# Fitting an antibody to SWR1-complex protein 7

The site on SWR1-complex protein 7 from *Saccharomyces cerevisiae* poses a problem of mixed chemistry. Leucines and valines lie among aspartates on one side, while a helix presents arginine and lysine on the other. An antibody Fv must cover nonpolar surface while accommodating both kinds of charge.

Target sequence: MDCPSNVVLLLLQLVLQRQQTLAHRDKSVDLQTLLKDPVIDNDVLVEFKTHKLVQLYGPQYCRDISLRGLKTMVTDIFANGIPKNAQSSGNDQPVTVVDLANYYYMQRINELQNTELPQLKEALLTRLEHMI

Starting antibody: VH: EVQLVQSGAEVKKPGSSVKVSCKASGGSISGFGISWVRQAPGQGLEWMGVISKFTGITDYAQKFQGRVTITADESTSTAYMELSSLRSEDTAVYYCARPLGHVNLFDFAYWGQGTLVTVSS VL: NFMLTQPHSVSESPGKTVTISCTRSSGSIDDYWVQWYQQRPGSAPTTVIYRDSKRPSGVPDRFSGSIDSSSNSASLTISGLKTEDEADYYCQSSDESENYAVFGGGTKLTVL

Backbone model:
Amino acid sequence: MDCPSNVVLLLLQLVLQRQQTLAHRDKSVDLQTLLKDPVIDNDVLVEFKTHKLVQLYGPQYCRDISLRGLKTMVTDIFANGIPKNAQSSGNDQPVTVVDLANYYYMQRINELQNTELPQLKEALLTRLEHMI
Amino acid sequence: EVQLVQSGAEVKKPGSSVKVSCKASGGSISGFGISWVRQAPGQGLEWMGVISKFTGITDYAQKFQGRVTITADESTSTAYMELSSLRSEDTAVYYCARPLGHVNLFDFAYWGQGTLVTVSS
Amino acid sequence: NFMLTQPHSVSESPGKTVTISCTRSSGSIDDYWVQWYQQRPGSAPTTVIYRDSKRPSGVPDRFSGSIDSSSNSASLTISGLKTEDEADYYCQSSDESENYAVFGGGTKLTVL
Repeated sequence: MDCPSNVVLLLLQLVLQRQQTLAHRDKSVDLQTLLKDPVIDNDVLVEFKTHKLVQLYGPQYCRDISLRGLKTMVTDIFANGIPKNAQSSGNDQPVTVVDLANYYYMQRINELQNTELPQLKEALLTRLEHMI
Repeated sequence: EVQLVQSGAEVKKPGSSVKVSCKASGGSISGFGISWVRQAPGQGLEWMGVISKFTGITDYAQKFQGRVTITADESTSTAYMELSSLRSEDTAVYYCARPLGHVNLFDFAYWGQGTLVTVSS
Repeated sequence: NFMLTQPHSVSESPGKTVTISCTRSSGSIDDYWVQWYQQRPGSAPTTVIYRDSKRPSGVPDRFSGSIDSSSNSASLTISGLKTEDEADYYCQSSDESENYAVFGGGTKLTVL
């Protein structure tokens, strides 16, 4: 499923936030365990679907996503993982939601710097030329 | 590797209660959804209920509401199912089941060996 | 509540392919994951398919799961049938918004 990187980053941040809330509320499972194997529940779903980024910039399937769809998206993100050169040198340690969020954050920075900002700059210059 | 080990077979009289235990070895039962599933002789699998203390969930199939109590003890990695007001039709093998991880409550990956409960006069 | 309907029995010869259906009575089969369990006589169930189509470690790739949205059903397909595949097979799904699970009635697979 091809979700924009900023929407994926948002999802990972919401998942991280949920795990922190759950670990604080109930000490039976530590946060490090949850970061590798997160709870994806209705609270995450509602917060994701109602988030301004999803409402304004998300594709239709993200706005209409079911709990199963959200779980599938998260499990697919974990299964794809991150390239070994981008992973902390943890010798095949399980990927965490923090690792994934950092990876997508860096990918988002790269997209802004190397693609979107240059394209916007060029479009603005073109519009300014037509106004003169 | 996670193994779920259940308590031994029981013979009970009608009207009494039974409490079956399910202990994780090689892993944890705490924080996971633990379901109880029964199977009467010659019959299919029947879901009875789930506990997930980590997410605050305890839910029972309507058929068993009021008679079943599912609990968990984090310190011993043991879940329990208690069924009260036993009848002869409660004669069954009772299984505990644990999901693969925390993502989903019901994608069972680990099953206990089963506990035969016989209810007879 | 919803029901999952399976055929009571299926049979096929060794080496052939069998497909066991699992039809959901209400709600969409697409909304919640489907699991498949194998149970041999006198034994606990074991998981052969989870999350619609994934195999646990140790389950042969001749076991596969699929979803058919148009018929609101799931299917378990076993290719290259072996006599050891003779067992009862149960599909299972859920309504996670109300935190309950449902098993199909079970299918007895006979390998002739």

All structures and outcomes here come from computational predictions of the interface, not from measurements. Numbering is sequential along each chain, and antibody residues are labeled heavy or light. Each design modifies the running best, initially the starting antibody.

## 1. Heavy F54→L/V103→L

Heavy F54, in CDR-H2, rests against target L22, D26, V29, L34 and V39. Heavy V103, in CDR-H3, contacts target I40, K71 and T75 and makes backbone hydrogen bonds to P38 and K71. When both replacements are modeled, the complex is stabilized, and this design becomes the running best.

Heavy L54 gives up target L34 and V39, and heavy L103 gives up P38 and T75. Target K71 loses its bond to heavy N104 and switches salt-bridge partners from light E96 to light E98. These contacts do not readily explain the gain, and neither leucine can be credited alone.

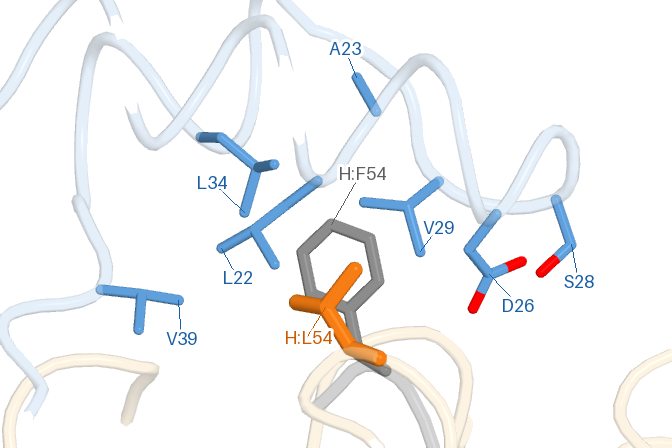
Heavy F54→L beside target L22, D26 and V29, with the old side chain gray, the new one orange and target residues blue. Each close-up shows one of several predicted models, with close polar atoms joined by dashes; the text follows the consensus of the predictions, so the two can differ.

## 2. Heavy H102→P/light E96→D

Heavy H102, in CDR-H3, contacts target L34, D37 and V39 and hydrogen-bonds to D37. Light E96, in CDR-L3, only grazes target L67. The predicted interface is worse than that of the running best, so the pair is dropped.

Proline retains only packing against target D37, while light D96 remains peripheral. Proline's lack of hydrogen-bond donors may be responsible, although the two replacements are not separated.

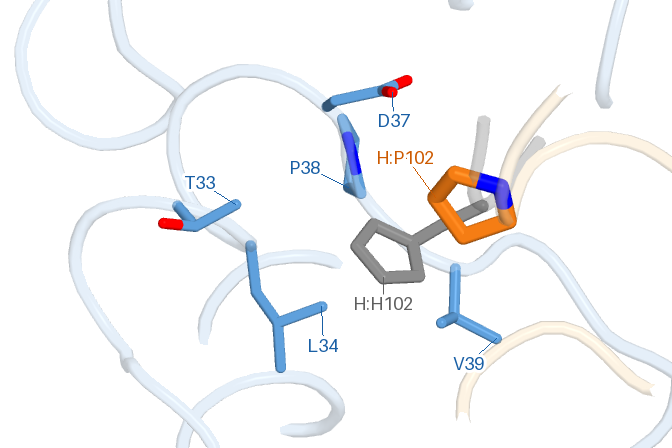
Heavy H102→P beside target L34, D37 and V39.

## 3. Light W33→D

Light W33, a framework residue, lies against target R68 and K71. The variant is predicted to associate less readily than the running best, and tryptophan stays.

Aspartate forms a salt bridge with target R68 but loses the packing. A broad ring can cover the long hydrocarbon stems of arginine and lysine, which is probably worth more here than an added charge pair.

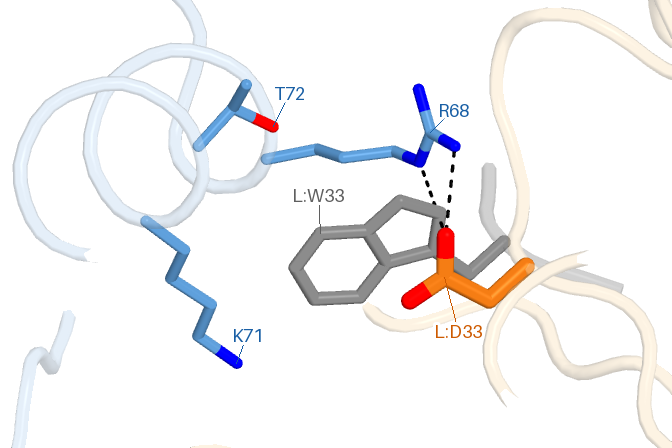
Light W33→D beside target R68, K71 and T72.

## 4. Light E96→I/S97→Q

Both CDR-L3 residues brush target L67, and light S97 also brushes N42. With these replacements, predicted binding goes down, and neither is kept.

The new side chains still make only marginal contact with target L67. Removing an acid near the basic helix may be costly, but the contacts offer no clear explanation.

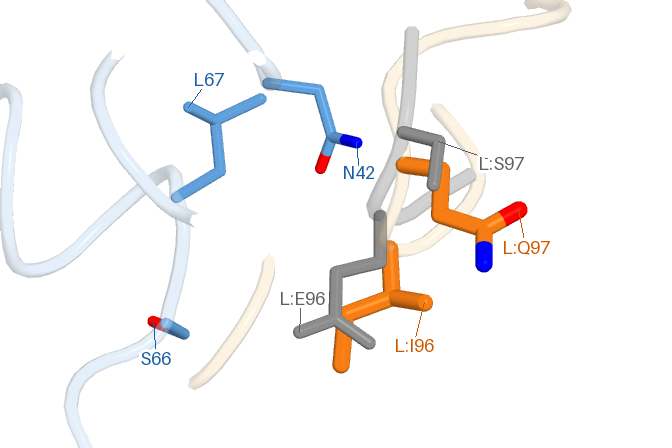
Light E96→I/S97→Q beside target N42, S66 and L67.

## 5. Heavy H102→R/light W33→D

Heavy H102 sits against target L34, D37 and V39, while light W33 covers R68 and K71. Modeling the two replacements destabilizes the complex, so the running best stands.

Heavy R102 forms a salt bridge with target D37 but leaves L34, and light D33 pairs with R68. Complementary charges apparently fail to repay the lost packing. Because light W33→D is unfavorable alone, the arginine's own effect is uncertain.

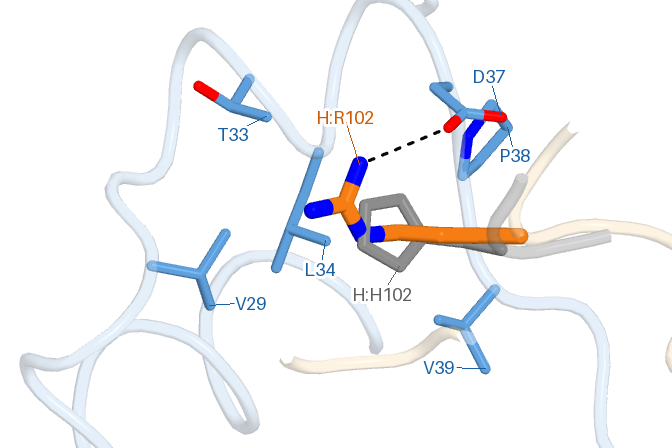
Heavy H102→R beside target L34, D37 and V39.

## 6. Heavy H102→F

This replacement removes the histidine ring that hydrogen-bonds to target D37 and touches L34 and V39. The predicted interface is about equal to that of the running best, and histidine is retained.

Phenylalanine preserves the packing and the backbone hydrogen bond to target D37, and also reaches T33. This suggests that a flat ring of similar size can compensate for histidine's side-chain hydrogen bonds.

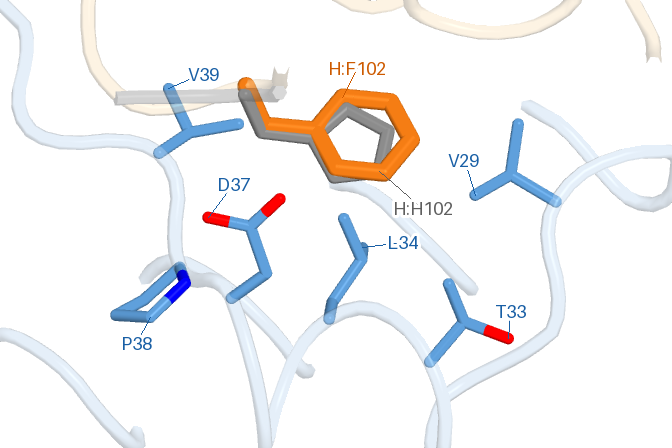
Heavy H102→F beside target T33, L34, D37 and V39.

## 7. Heavy H102→W

A double ring now takes histidine's place against target L34, D37 and V39. This variant is expected to associate less readily than the running best and is set aside.

Tryptophan extends to target V29 and T33, but all hydrogen bonding from this position to D37 disappears, and heavy L103 loses I40. The larger ring probably displaces the loop, so touching more residues need not mean fitting better.

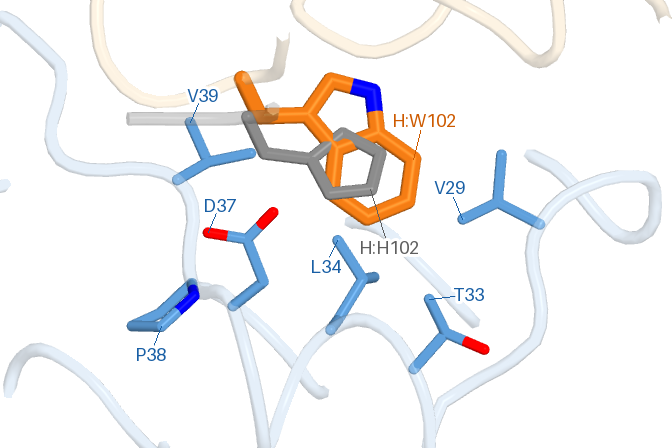
Heavy H102→W beside target V29, T33, L34 and D37.

## 8. Heavy N104→D/light W33→D

Heavy N104, in CDR-H3, makes glancing contact with target K71, and light W33 lies across R68 and K71. With aspartate at both positions, predicted binding falls sharply, and the pair is rejected.

Light D33 again bridges to target R68, whereas heavy D104 forms no salt bridge with K71. The loss exceeds that of design 3, implicating the heavy replacement in this combination. It may bring a charge to the interface without securing a partner.

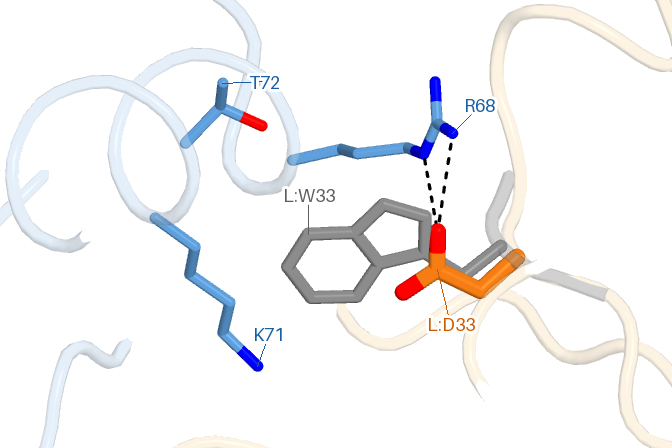
Light W33→D beside target R68, K71 and T72.

## 9. Light D52→Q

Light D52, in CDR-L2, forms a salt bridge with target R68. When glutamine is modeled here, the complex is strongly destabilized, so aspartate stays.

The neutral amide finds no consistent target contact. Light D31 and light E98 gain contacts with target R68, but these seem to be poor substitutes for a well-placed charge pair.

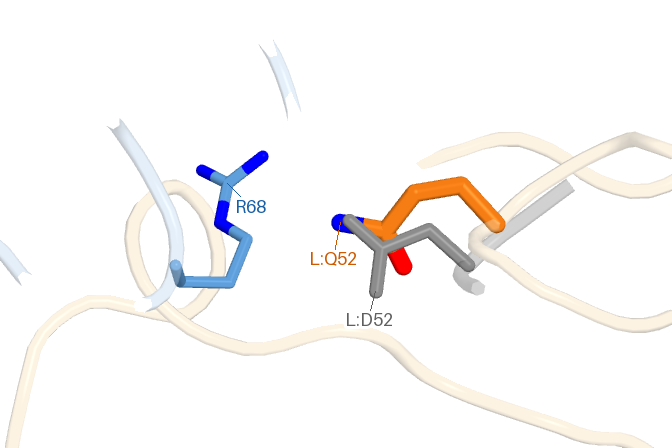
Light D52→Q beside target R68.

## 10. Heavy L54→F/light Y100→I

Heavy L54 touches target L22, D26 and V29, while light Y100, in CDR-L3, has no persistent target contact. The computed interface is worse than that of the running best, and neither replacement is carried forward.

Phenylalanine regains target L34 and V39, and several starting contacts return elsewhere. Leucine may suit this patch better, consistent with design 1, but losing the tyrosine could instead disturb the antibody's own loop packing.

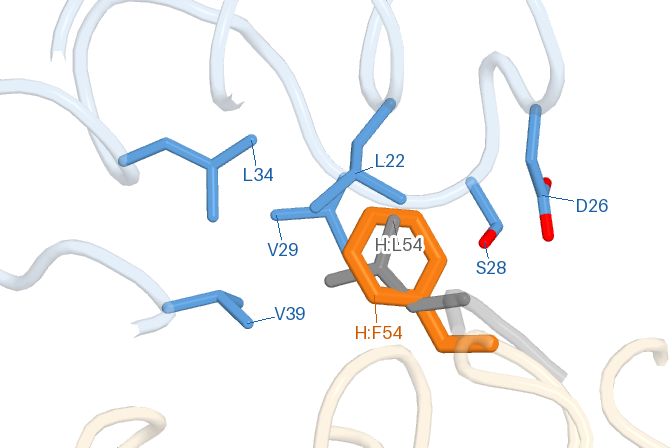
Heavy L54→F beside target L22, V29, L34 and V39.

## 11. Heavy H102→I

A branched aliphatic side chain replaces the histidine that meets target L34, D37 and V39. The variant is predicted to associate far less readily, leaving the running best unchanged.

No reliable bound arrangement emerges, so new contacts cannot be assigned. Since phenylalanine is tolerated, the difficulty is probably shape: isoleucine branches next to the backbone and has no flat face.

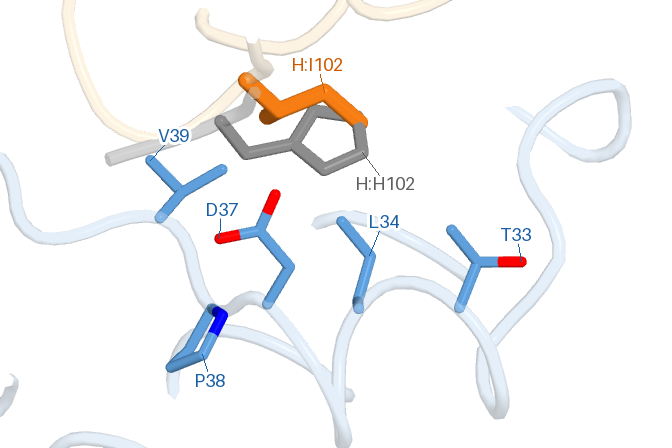
Heavy H102→I with target L34, D37 and V39.

## 12. Light Y32→E

Light Y32, in CDR-L1, makes a backbone hydrogen bond to target R68. With glutamate here, predicted binding rises slightly, and this design becomes the running best.

Light E32 only skirts target L67 and R68. Elsewhere, heavy L103 regains its backbone bond to target P38, and light E96 takes over from light E98 against L67 and K71. The small benefit may come from these adjustments or from extra negative charge near the basic helix.

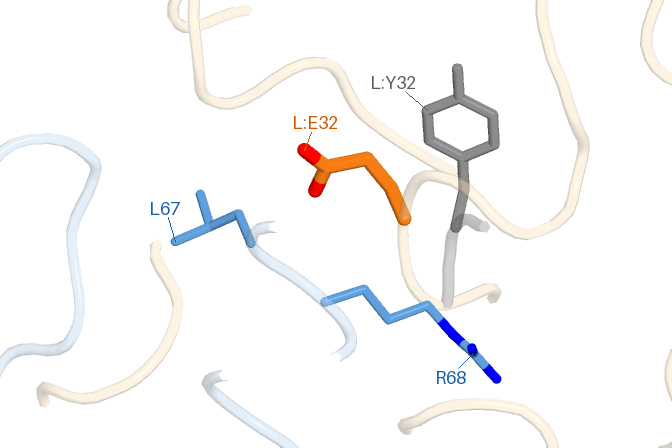
Light Y32→E beside target L67 and R68.

## 13. Light W33→D

With light E32 now beside it, light W33 contacts target R68, K71 and T72. Modeling aspartate in this setting destabilizes the complex, and tryptophan is kept.

A salt bridge to target R68 again replaces the packing, and heavy L103 loses its bond to P38. The agreement with design 3 strengthens the inference that this position needs broad surface contact.

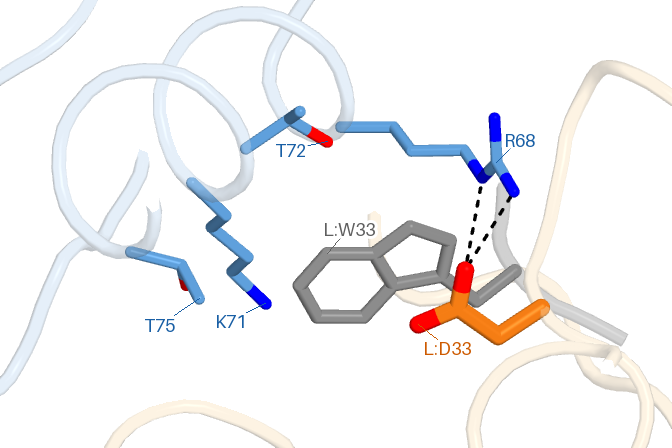
Light W33→D beside target R68, K71, T72 and T75.

## 14. Light S97→I

In the running best, light S97 makes no lasting contact with the target. The predicted interface with isoleucine is about as good, so serine remains.

Isoleucine settles against target N42 and L67, but light E96 loses L67 and heavy L103 loses its bond to P38. The gains and losses plausibly cancel.

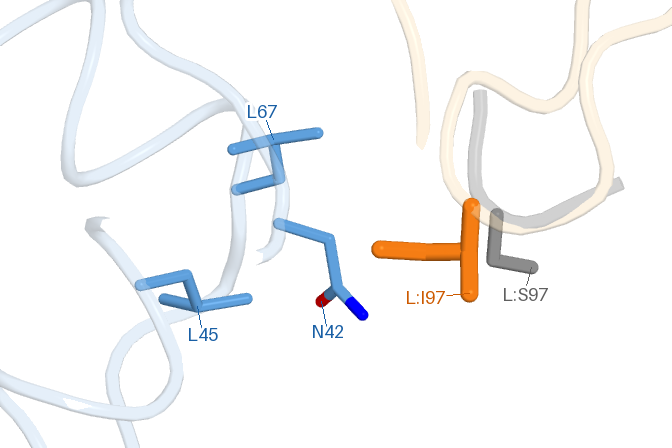
Light S97→I beside target N42, L45 and L67.

## 15. Heavy G101→Y

Heavy G101, in CDR-H3, scarcely reaches target D37. The tyrosine variant is expected to associate less readily than the running best and is not kept.

Tyrosine rests against target D37, and the light chain gains contacts with T72 and T75, but heavy H102 loses V39. Glycine may provide room or backbone flexibility that the loop needs, though the contacts alone do not settle this.

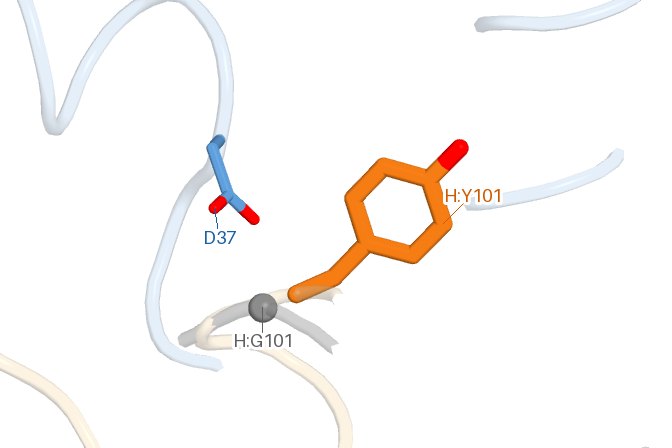
Heavy G101→Y beside target D37.

## 16. Heavy T55→R

Heavy T55, in CDR-H2, touches target L22. With arginine here, predicted binding goes up slightly, and the replacement is kept.

Arginine lies against target V39 without forming a salt bridge. Heavy N104 gains a hydrogen bond and light E32 a salt bridge to target K71, while light W33 hydrogen-bonds to T72. Heavy H102 loses target V39 and its side-chain bonds to D37. The modest gain may therefore be indirect, arising from better contact with the basic helix.

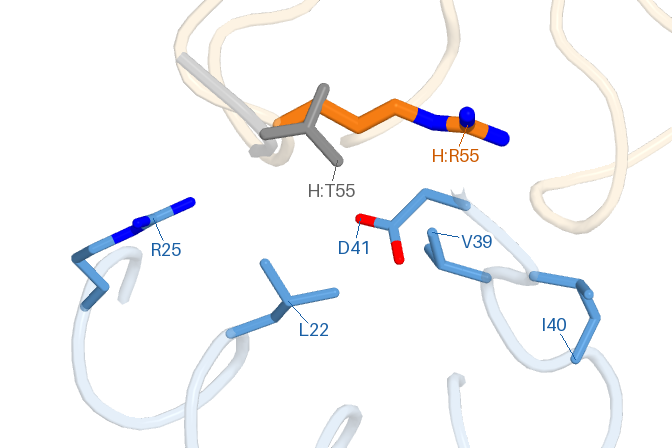
Heavy T55→R beside target L22, R25, V39 and D41.

## What the target asks of a binder

Design 16 is the best overall, carrying heavy F54→L/T55→R/V103→L and light Y32→E. Its interface is modeled with confidence and is predicted to be far better than the starting one.

Final antibody: VH: EVQLVQSGAEVKKPGSSVKVSCKASGGSISGFGISWVRQAPGQGLEWMGVISKLRGITDYAQKFQGRVTITADESTSTAYMELSSLRSEDTAVYYCARPLGHLNLFDFAYWGQGTLVTVSS VL: NFMLTQPHSVSESPGKTVTISCTRSSGSIDDEWVQWYQQRPGSAPTTVIYRDSKRPSGVPDRFSGSIDSSSNSASLTISGLKTEDEADYYCQSSDESENYAVFGGGTKLTVL

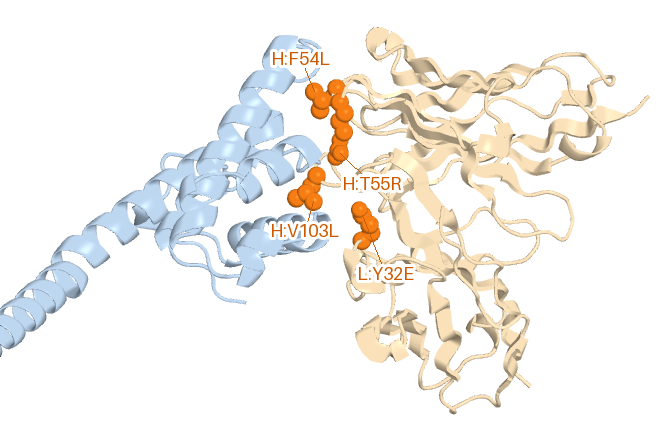
The final complex, with the target pale blue, the antibody pale orange and side chains that differ from the start as orange spheres.

On the nonpolar surface, the predictions favor heavy L54 against target L22, V29 and L34, together with heavy L103 against I40, K71 and T75, although neither leucine is tested alone. Heavy R55, beside target V39, adds a little. Heavy position 102 does best with a moderately sized ring, histidine or phenylalanine, against target L34 and D37.

At the basic helix, they favor an aromatic face with acids around it. Light W33 covers target R68, K71 and T72, and light D52 pairs with R68. Light E32, light E96 and the neutral heavy N104 engage target K71.

The predictions argue against neutralizing light D52, placing isoleucine or tryptophan at heavy 102, or putting tyrosine at heavy 101. They also disfavor trading light W33 for aspartate, especially alongside heavy N104→D. Complementary charge appears most useful here when it leaves the packing intact.